# Sequence changes in a minibinder against a Rhodospirillaceae phosphohistidine phosphatase

The target was a phosphohistidine phosphatase from a Rhodospirillaceae bacterium: MPTLYLLRHGDANAGTPEQGDLGRTLNARGSEEATLIGRYLAQIPGDLDLVLCSAAQRTQQTWTLIAACLANPPQAQIERDLYLCSAAGLDKRIRELPEDAENVMIIAHNPGLHEAAMYYADVSDGPIMRRLYSEFPSAALVAFQFNQAWPGVRGRTGQPKLFVTPKDLAQ

The starting binder had 77 residues: MELAEVLAQFREAAERFPDDPEARRLIEENVDFYAEWYASAPSPERREMILGFVENQLRLLQEIVAKGPDSWGEFFN

Here is the predicted structure of the unmutated complex.
């Protein structure tokens, strides 16, 4: 059954004019956040089959730190269209995922990522749904399992499996 | 506010980016998504929650617009 992980990049510096928004890097907090998520993911059974990152430096750095915690990380695919992607754009991209990729992670940005997460889980009454309506902070991670192959994924069809933030994992 | 008014203010904020057709397109896609999401909501309670979320996103966009065009990337963080 397809499993989708949606991850917001870690906290980032404001950047400089030379860097631009695309070149903004993780700050110290964001690096710690990514490492906490990476250590958490190392405890979850099953390898990621596919990882997509937006072209932003901060999403790529988030993945680099996560991958360092994993035994068999895939090489992330860097996709320019995920940079500044809307929820509608994410939904379209998700329906185009290869059918042989079962465990997929997308690392991207708000508001599109947060909106897509709420869109997939909109009918759930559980504690995950209540948290999603409250926040999707830097390095927040949510996972949905679907009964459909990727082309059949639709709003309100995702079963929420987890929602964790760096705050949950810090101690 | 009513959803139609909130969405109109999103479009108004988008017009503050005259030299960035990609930013304007992305905002318009969000407006269309919000309208469909709200209309398809399974209950009045879910519609109210969606409206509250969309109002908060409008506030954030307006703050970024007030900072100036160099702040556009902050909306997509």
């Amino acid at each position: 059954m397809p499993t989708l992980y949606l991850l917001r990049h870690g906290d980032a510096n404001a950047g400089t004019p030379e860097q631009g928004d695309l070149g903004r890097t993780l700050n110290a907090r964001g690096s710690e956040e990514a490492t906490l998520i990476g250590r958490y993911l190392a405890q979850i059974p099953g390898d990621l089959d596919l990882v997509l990152c937006s072209a932003a430096q901060r999403t790529q750095q988030t993945w680099t730190l996560i991958a360092a915690c994993l035994a068999n990380p895939p090489q992330a695919q860097i996709e320019r269209d995920l940079y500044l992607c809307s929820a509608a754009g994410l939904d379209k991209r998700i329906r185009e995922l290869p059918e042989d990729a079962e465990n997929v992670m997308i690392i991207a940005h708000n508001p599109g990522l947060h909106e897509a997460a709420m869109y997939y889980a909109d009918v759930s009454d559980g504690p995950i749904m209540r948290r999603l309506y409250s926040e999707f902070p830097s390095a927040a991670l949510v996972a949905f399992q679907f009964n459909q192959a990727w082309p059949g994924v639709r709003g309100r069809t995702g079963q929420p499996k987890l929602f964790v933030t760096p705050k949950d994992l810090a101690q | 506010m009513e959803l139609a008014e909130v969405l109109a203010q999103f479009r108004e904020a988008a017009e503050r980016f005259p030299d960035d057709p990609e930013a304007r397109r992305l905002i318009e896609e969000n407006v269309d998504f919000y309208a469909e999401w709200y209309a398809s909501a399974p209950s009045p309670e879910r519609r109210e929650m969606i409206l509250g979320f969309v109002e908060n996103q409008l506030r954030l966009l307006q703050e970024i617009v007030a900072k100036g065009p160099d702040s556009w990337g902050e909306f997509f963080n």

The site on the target combined nonpolar side chains (Leu84, Ala87, Pro111, Met118, Tyr119 and Tyr133) with acidic Glu115 and basic Arg8 and Arg156. The binder approached it with helices 2, 3 and 4 and its C-terminal tail. All structures and effects on binding were predicted by computer rather than measured. Each round introduced mutations into the baseline, the best design up to that point.

## 1. Position 33

The sequence containing leucine in place of Phe33 was predicted to bind far more loosely. From helix 2, the phenylalanine had rested against target Ala87 and Tyr119. The variant could not be placed reliably, suggesting that the ring helped anchor the binder.

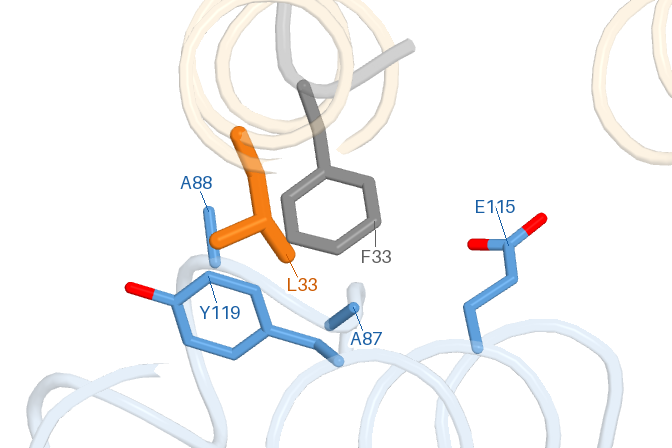
Leucine (orange) in place of Phe33 (gray), with target Ala87, Ala88, Glu115 and Tyr119 (blue). Only one of the repeated predictions is pictured each time, with dashes for its possible hydrogen bonds; the text goes by what most predictions agree on, which may be fewer bonds.

## 2. Position 30

With glutamine in place of Asn30, predicted binding far surpassed that of the baseline, and the mutation was kept. The helix 2 asparagine had only grazed target Glu115. Glutamine hydrogen-bonded to it and lay against it, probably because an extra methylene brought the amide within reach.

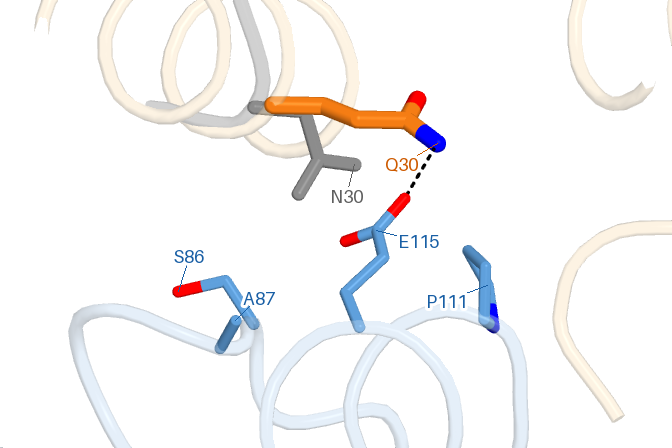
Glutamine in place of Asn30, with target Pro111 and Glu115.

## 3. Position 76

Leucine in place of Phe76 seemed unfavorable to predicted binding. Both tail residues touched target Leu84 and Pro111, but contacts elsewhere lapsed, including binder Asn77's hydrogen bond to target Arg58. The larger ring may have steadied the tail.

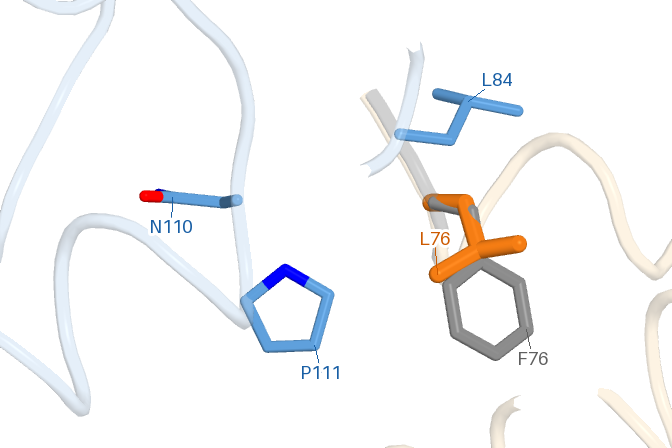
Leucine in place of Phe76, with target Leu84 and Pro111.

## 4. Positions 26 and 42

With isoleucine in place of Leu26 and glutamine in place of Pro42, the design ended up a far weaker predicted binder. Isoleucine, branched nearer the backbone, almost lost contact with target Leu84. Loop residue Gln42 hydrogen-bonded to target Arg156, but binder Ser40 ceased to. Neither mutation was tested alone.

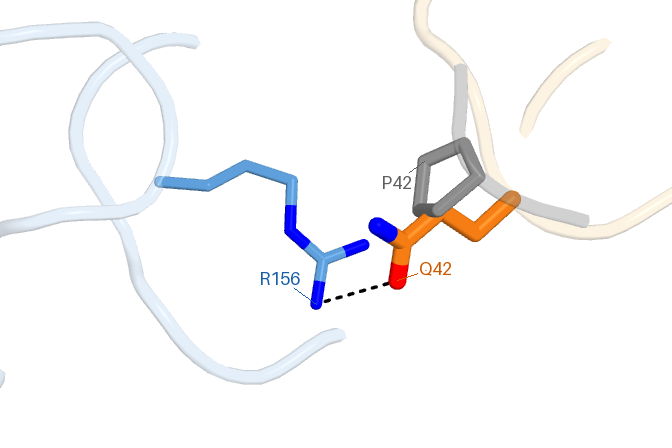
Glutamine in place of Pro42, with target Arg156.

## 5. Positions 34 and 77

The binder bearing asparagine in place of Tyr34 and histidine in place of Asn77 was predicted to engage less tightly than the baseline. The shorter Asn34 no longer reached target Glu115. His77 lacked the terminal asparagine's hydrogen bonds to target Arg24 and Arg58, and the binder shifted.

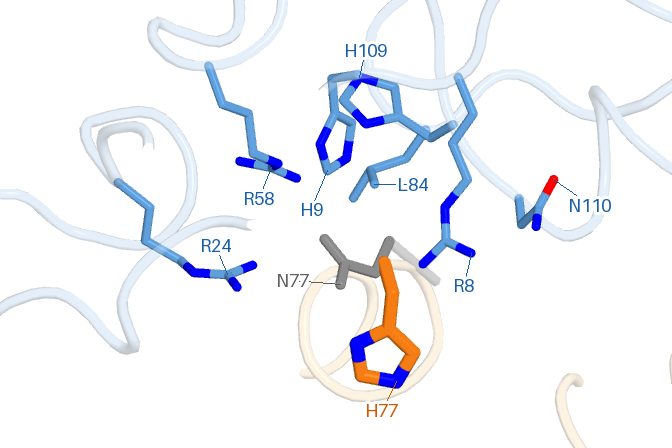
Histidine in place of Asn77, with target Arg8, His9, Arg24 and Arg58.

## 6. Positions 40 and 75

The sequence containing methionine in place of Ser40 and tyrosine in place of Phe75 bound with essentially unchanged predicted tightness and was not kept. Methionine gave up serine's hydrogen bonds to target Arg156, which thus appeared dispensable. Tyrosine maintained an aromatic ring against target Pro111.

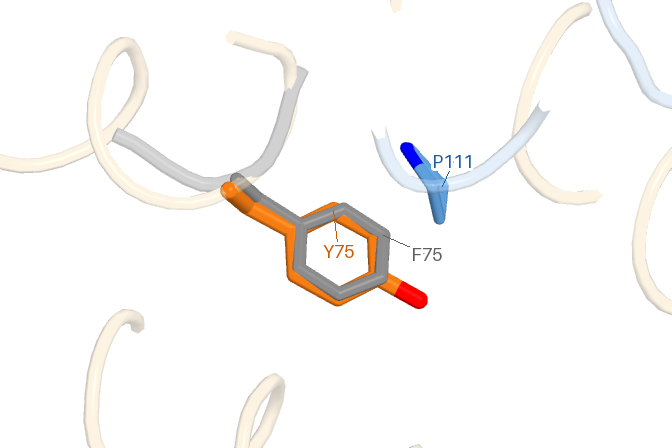
Tyrosine in place of Phe75, with target Pro111.

## 7. Positions 26, 29 and 53

With glutamine in place of Leu26, arginine in place of Glu29 and methionine in place of Phe53, predicted binding trailed far behind the baseline's. Gln26 traded nonpolar contact with target Leu84 for a hydrogen bond to target Ser86's backbone, while Arg29 lost glutamate's bond to that serine. On helix 3, Phe53 had spanned target His114, Glu115, Met118 and Tyr133; methionine retained only Met118.

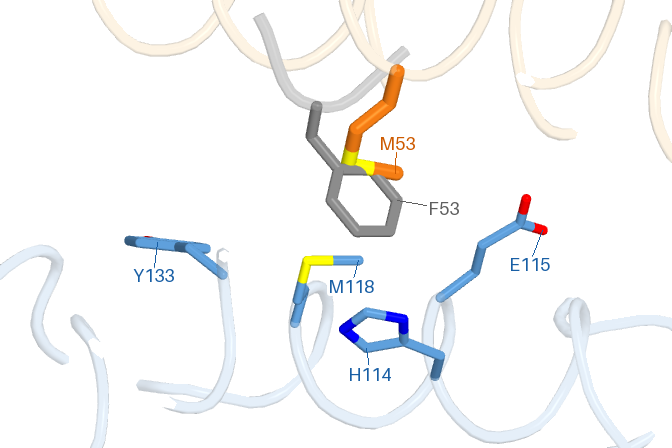
Methionine in place of Phe53, with target His114, Glu115, Met118 and Tyr133.

## 8. Positions 53 and 75

Tryptophan in place of Phe53, together with methionine in place of Phe75, appeared unfavorable to modelled binding. Tryptophan hydrogen-bonded to target Glu115 but lost target Tyr133, perhaps fitting less well. Methionine scarcely reached target Pro111.

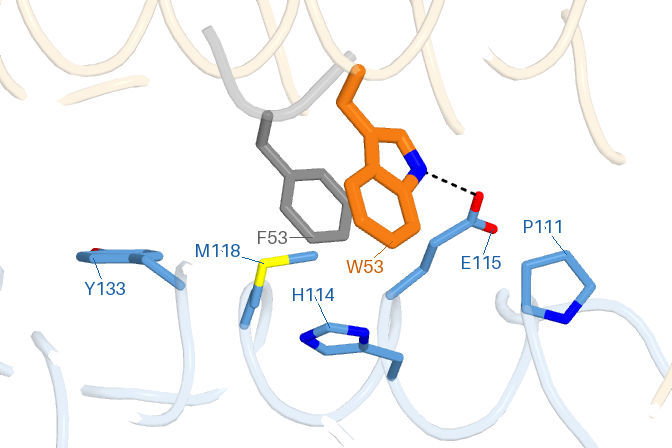
Tryptophan in place of Phe53, with target Glu115, Met118 and Tyr133.

## 9. Positions 30, 34 and 46

With phenylalanine in place of both Gln30 and Tyr34, and tyrosine in place of Arg46, predicted binding ended up much like that of the baseline, which was retained. Positions 30 and 34 lost their hydrogen bonds to target Glu115. New packing may have compensated: Phe30 met target Pro111 and Glu115, and Tyr46 met target Ser124 and Arg156.

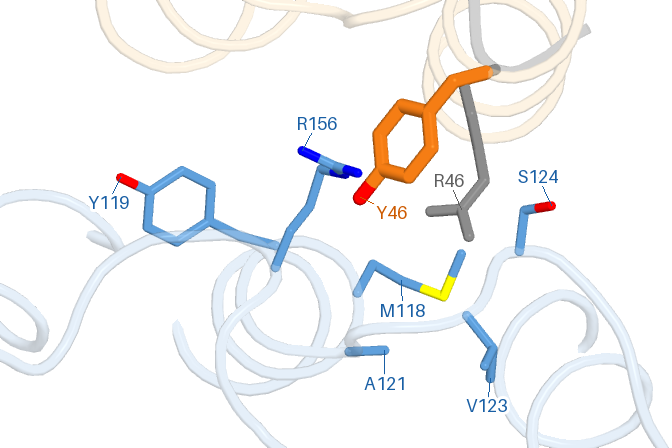
Tyrosine in place of Arg46, with target Val123, Ser124 and Arg156.

## 10. Positions 42, 53 and 76

The binder bearing leucine in place of Pro42, arginine in place of Phe53 and histidine in place of Phe76 was predicted to engage less tightly. Leu42 and His76 kept their predecessors' partners. Arg53 formed a salt bridge with target Glu115 but lost target His114 and Tyr133, and the binder moved.

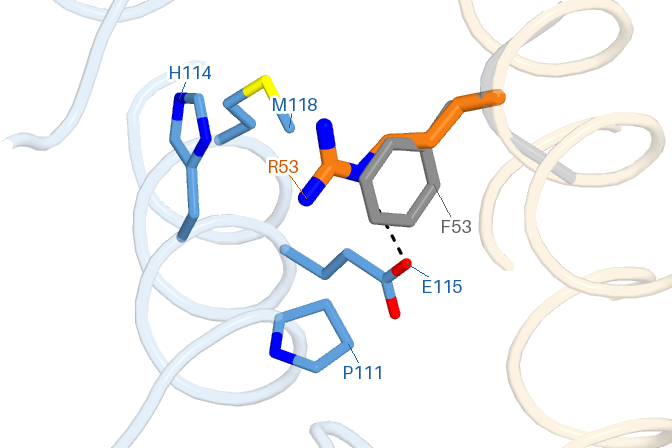
Arginine in place of Phe53, with target His114, Glu115 and Met118 and the old binder superposed on the new pose.

## 11. Positions 33 and 40

The sequence containing tyrosine in place of Phe33 and asparagine in place of Ser40 was computed to bind far more loosely. Tyr33 lost target Tyr119, and Asn40 only brushed target Arg156. Since losing Ser40's bonds had been tolerated in round 6, the added hydroxyl at 33 was the likelier cause.

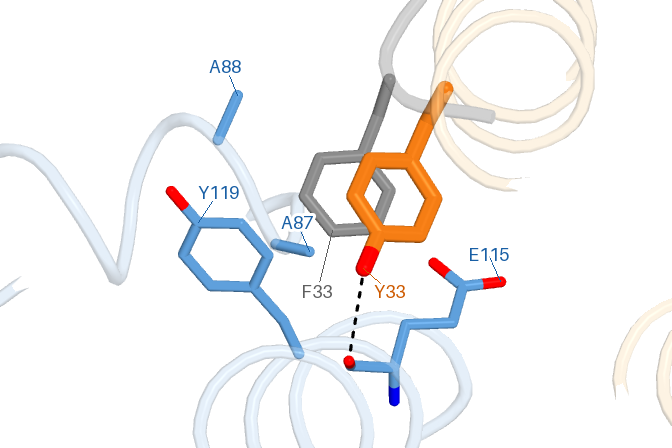
Tyrosine in place of Phe33, with target Ala87 and Tyr119.

## 12. Positions 46 and 56

With alanine in place of Arg46 and leucine in place of Asn56, predicted binding surpassed the baseline's, and both helix 3 mutations were kept. Leucine settled against target Tyr133, which asparagine had hardly reached. Alanine surrendered a hydrogen bond to target Val123's backbone but removed a positive charge near target Arg156. Either change could have helped.

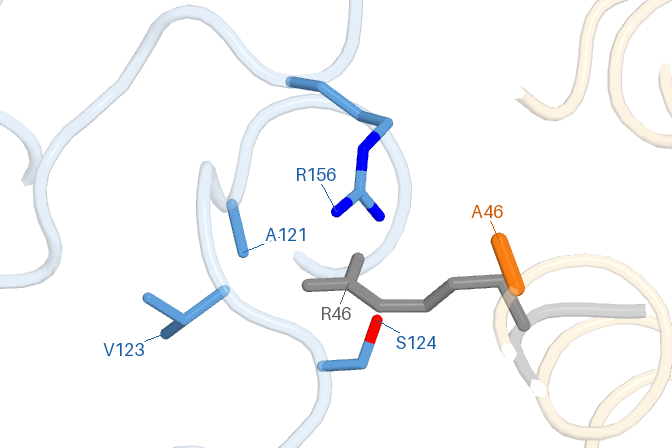
Alanine in place of Arg46, with target Val123 and Arg156.

## 13. Positions 26, 53 and 75

Phenylalanine in place of Leu26, leucine in place of Phe53 and histidine in place of Phe75 together seemed highly unfavorable to predicted binding. Phe26 broadened its contact around target Leu84. This apparently could not offset Leu53 retaining only target Met118 and His75 leaving target Pro111.

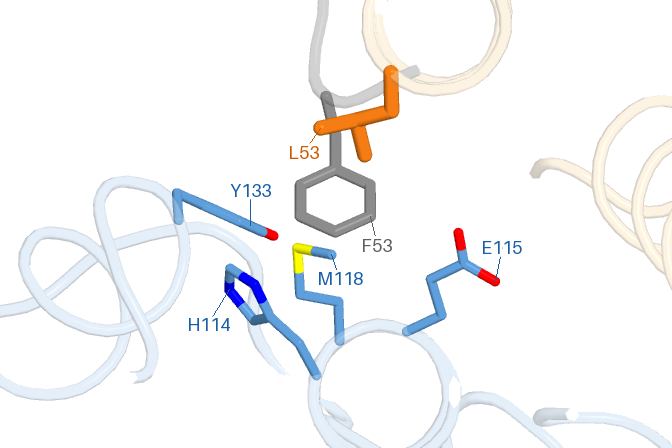
Leucine in place of Phe53, with target His114, Glu115, Met118 and Tyr133.

## 14. Positions 30, 33 and 76

With phenylalanine in place of Gln30, serine in place of Phe33 and tryptophan in place of Phe76, the design became a far weaker predicted binder. No reliable placement emerged, so contacts could not explain the result, although it echoed the removal of Phe33 in round 1.

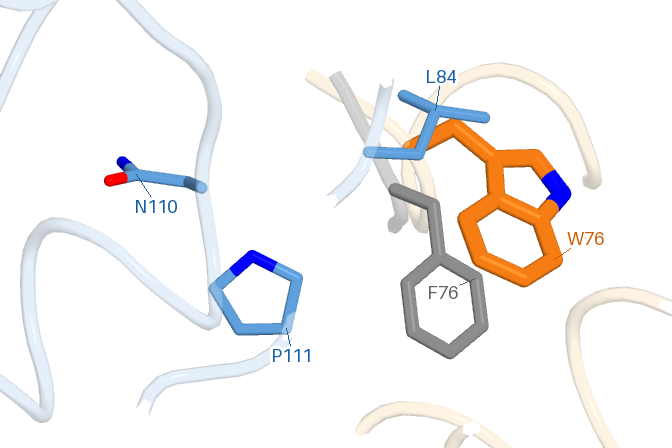
Tryptophan in place of Phe76, with target Leu84 and Pro111.

## 15. Positions 17, 60 and 73

The binder bearing tyrosine in place of Phe17, arginine in place of Leu60 and leucine in place of Gly73 was predicted to engage more tightly and became the baseline. None of the old residues had steadily touched the target, nor did Tyr17. Arg60 hydrogen-bonded to target Ser134's backbone and Leu73, on helix 4, met target Asp21, so a wider interface plausibly explained the gain.

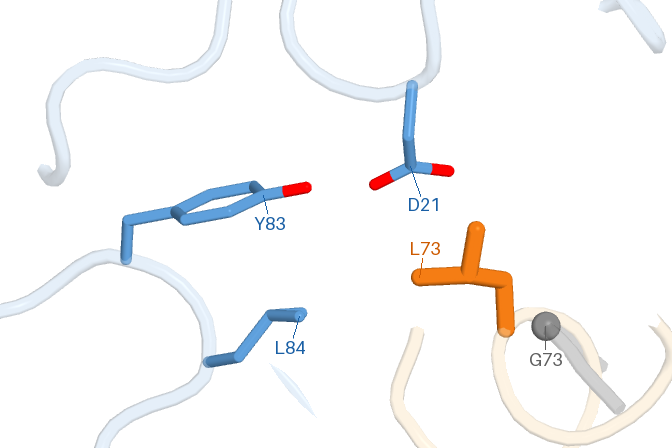
Leucine in place of Gly73, with target Asp21, Tyr83 and Leu84.

## 16. Positions 29, 41 and 53

With serine in place of Glu29, tyrosine in place of Ala41 and valine in place of Phe53, predicted binding trailed the baseline's. Ser29 still hydrogen-bonded to target Ser86, and Tyr41 gained contact with target Arg156. The small valine, retaining only target Met118, was the likeliest liability.

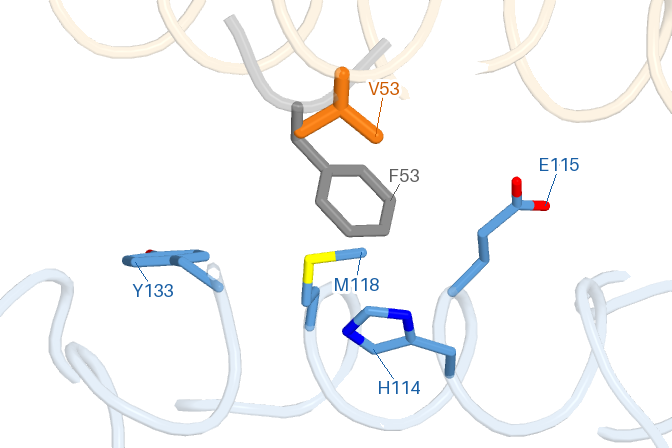
Valine in place of Phe53, with target His114, Glu115, Met118 and Tyr133.

## 17. Positions 33 and 75

Methionine in place of Phe33 and threonine in place of Phe75 left predicted binding far below the baseline's. The binder shifted, with Met33 leaving target Ala87 and Ala88 to lie against target Tyr119 and Arg156. The small, polar Thr75 lost target Pro111.

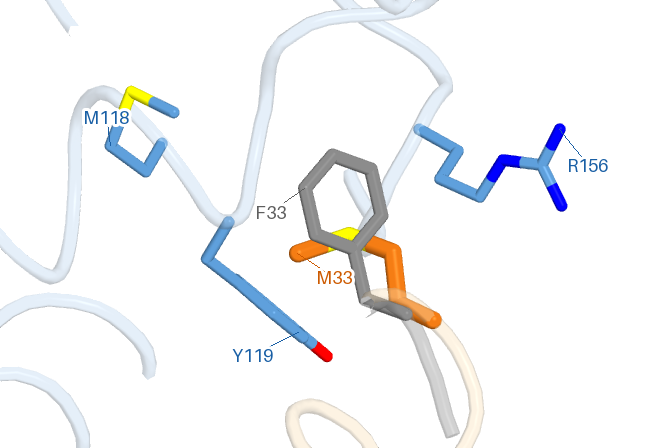
Methionine in place of Phe33, with target Tyr119 and Arg156 and the old binder superposed on the new pose.

## The final design and the target's preferences

The best design came from round 15: MELAEVLAQFREAAERYPDDPEARRLIEEQVDFYAEWYASAPSPEAREMILGFVELQLRRLQEIVAKGPDSWLEFFN

It had acquired Tyr17, Gln30, Ala46, Leu56, Arg60 and Leu73, and was predicted to bind far more tightly than the starting design, through a confidently modelled interface.

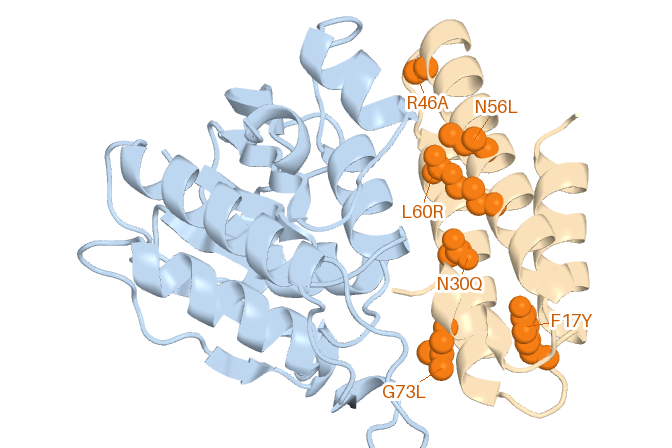
The final complex, with the target pale blue, the binder pale orange and mutated side chains as orange spheres.

The predictions favored phenylalanine at binder position 33, against target Ala87, Ala88 and Tyr119, and at 76, against target Leu84 and Pro111. Combined mutations also pointed to phenylalanine at 53, spanning target His114, Glu115, Met118 and Tyr133, and to phenylalanine or tyrosine at 75 and leucine at 26. Binder Trp37 and Met49 contacted target Met118 but were never varied.

Among polar contacts, glutamine at 30, long enough to reach target Glu115, gave the only gain traced to a single mutation, although phenylalanine there was tolerated in one combination. Binder Tyr34 and Asn77 were best retained, as judged from their joint replacement. Ala46 with Leu56, and Tyr17 with Arg60 and Leu73, were favored as groups.

The predictions disfavored every variant that replaced Phe33, Phe53 or Phe76, even when a new hydrogen bond or salt bridge formed. They favored preserving those rings and adding contacts around them.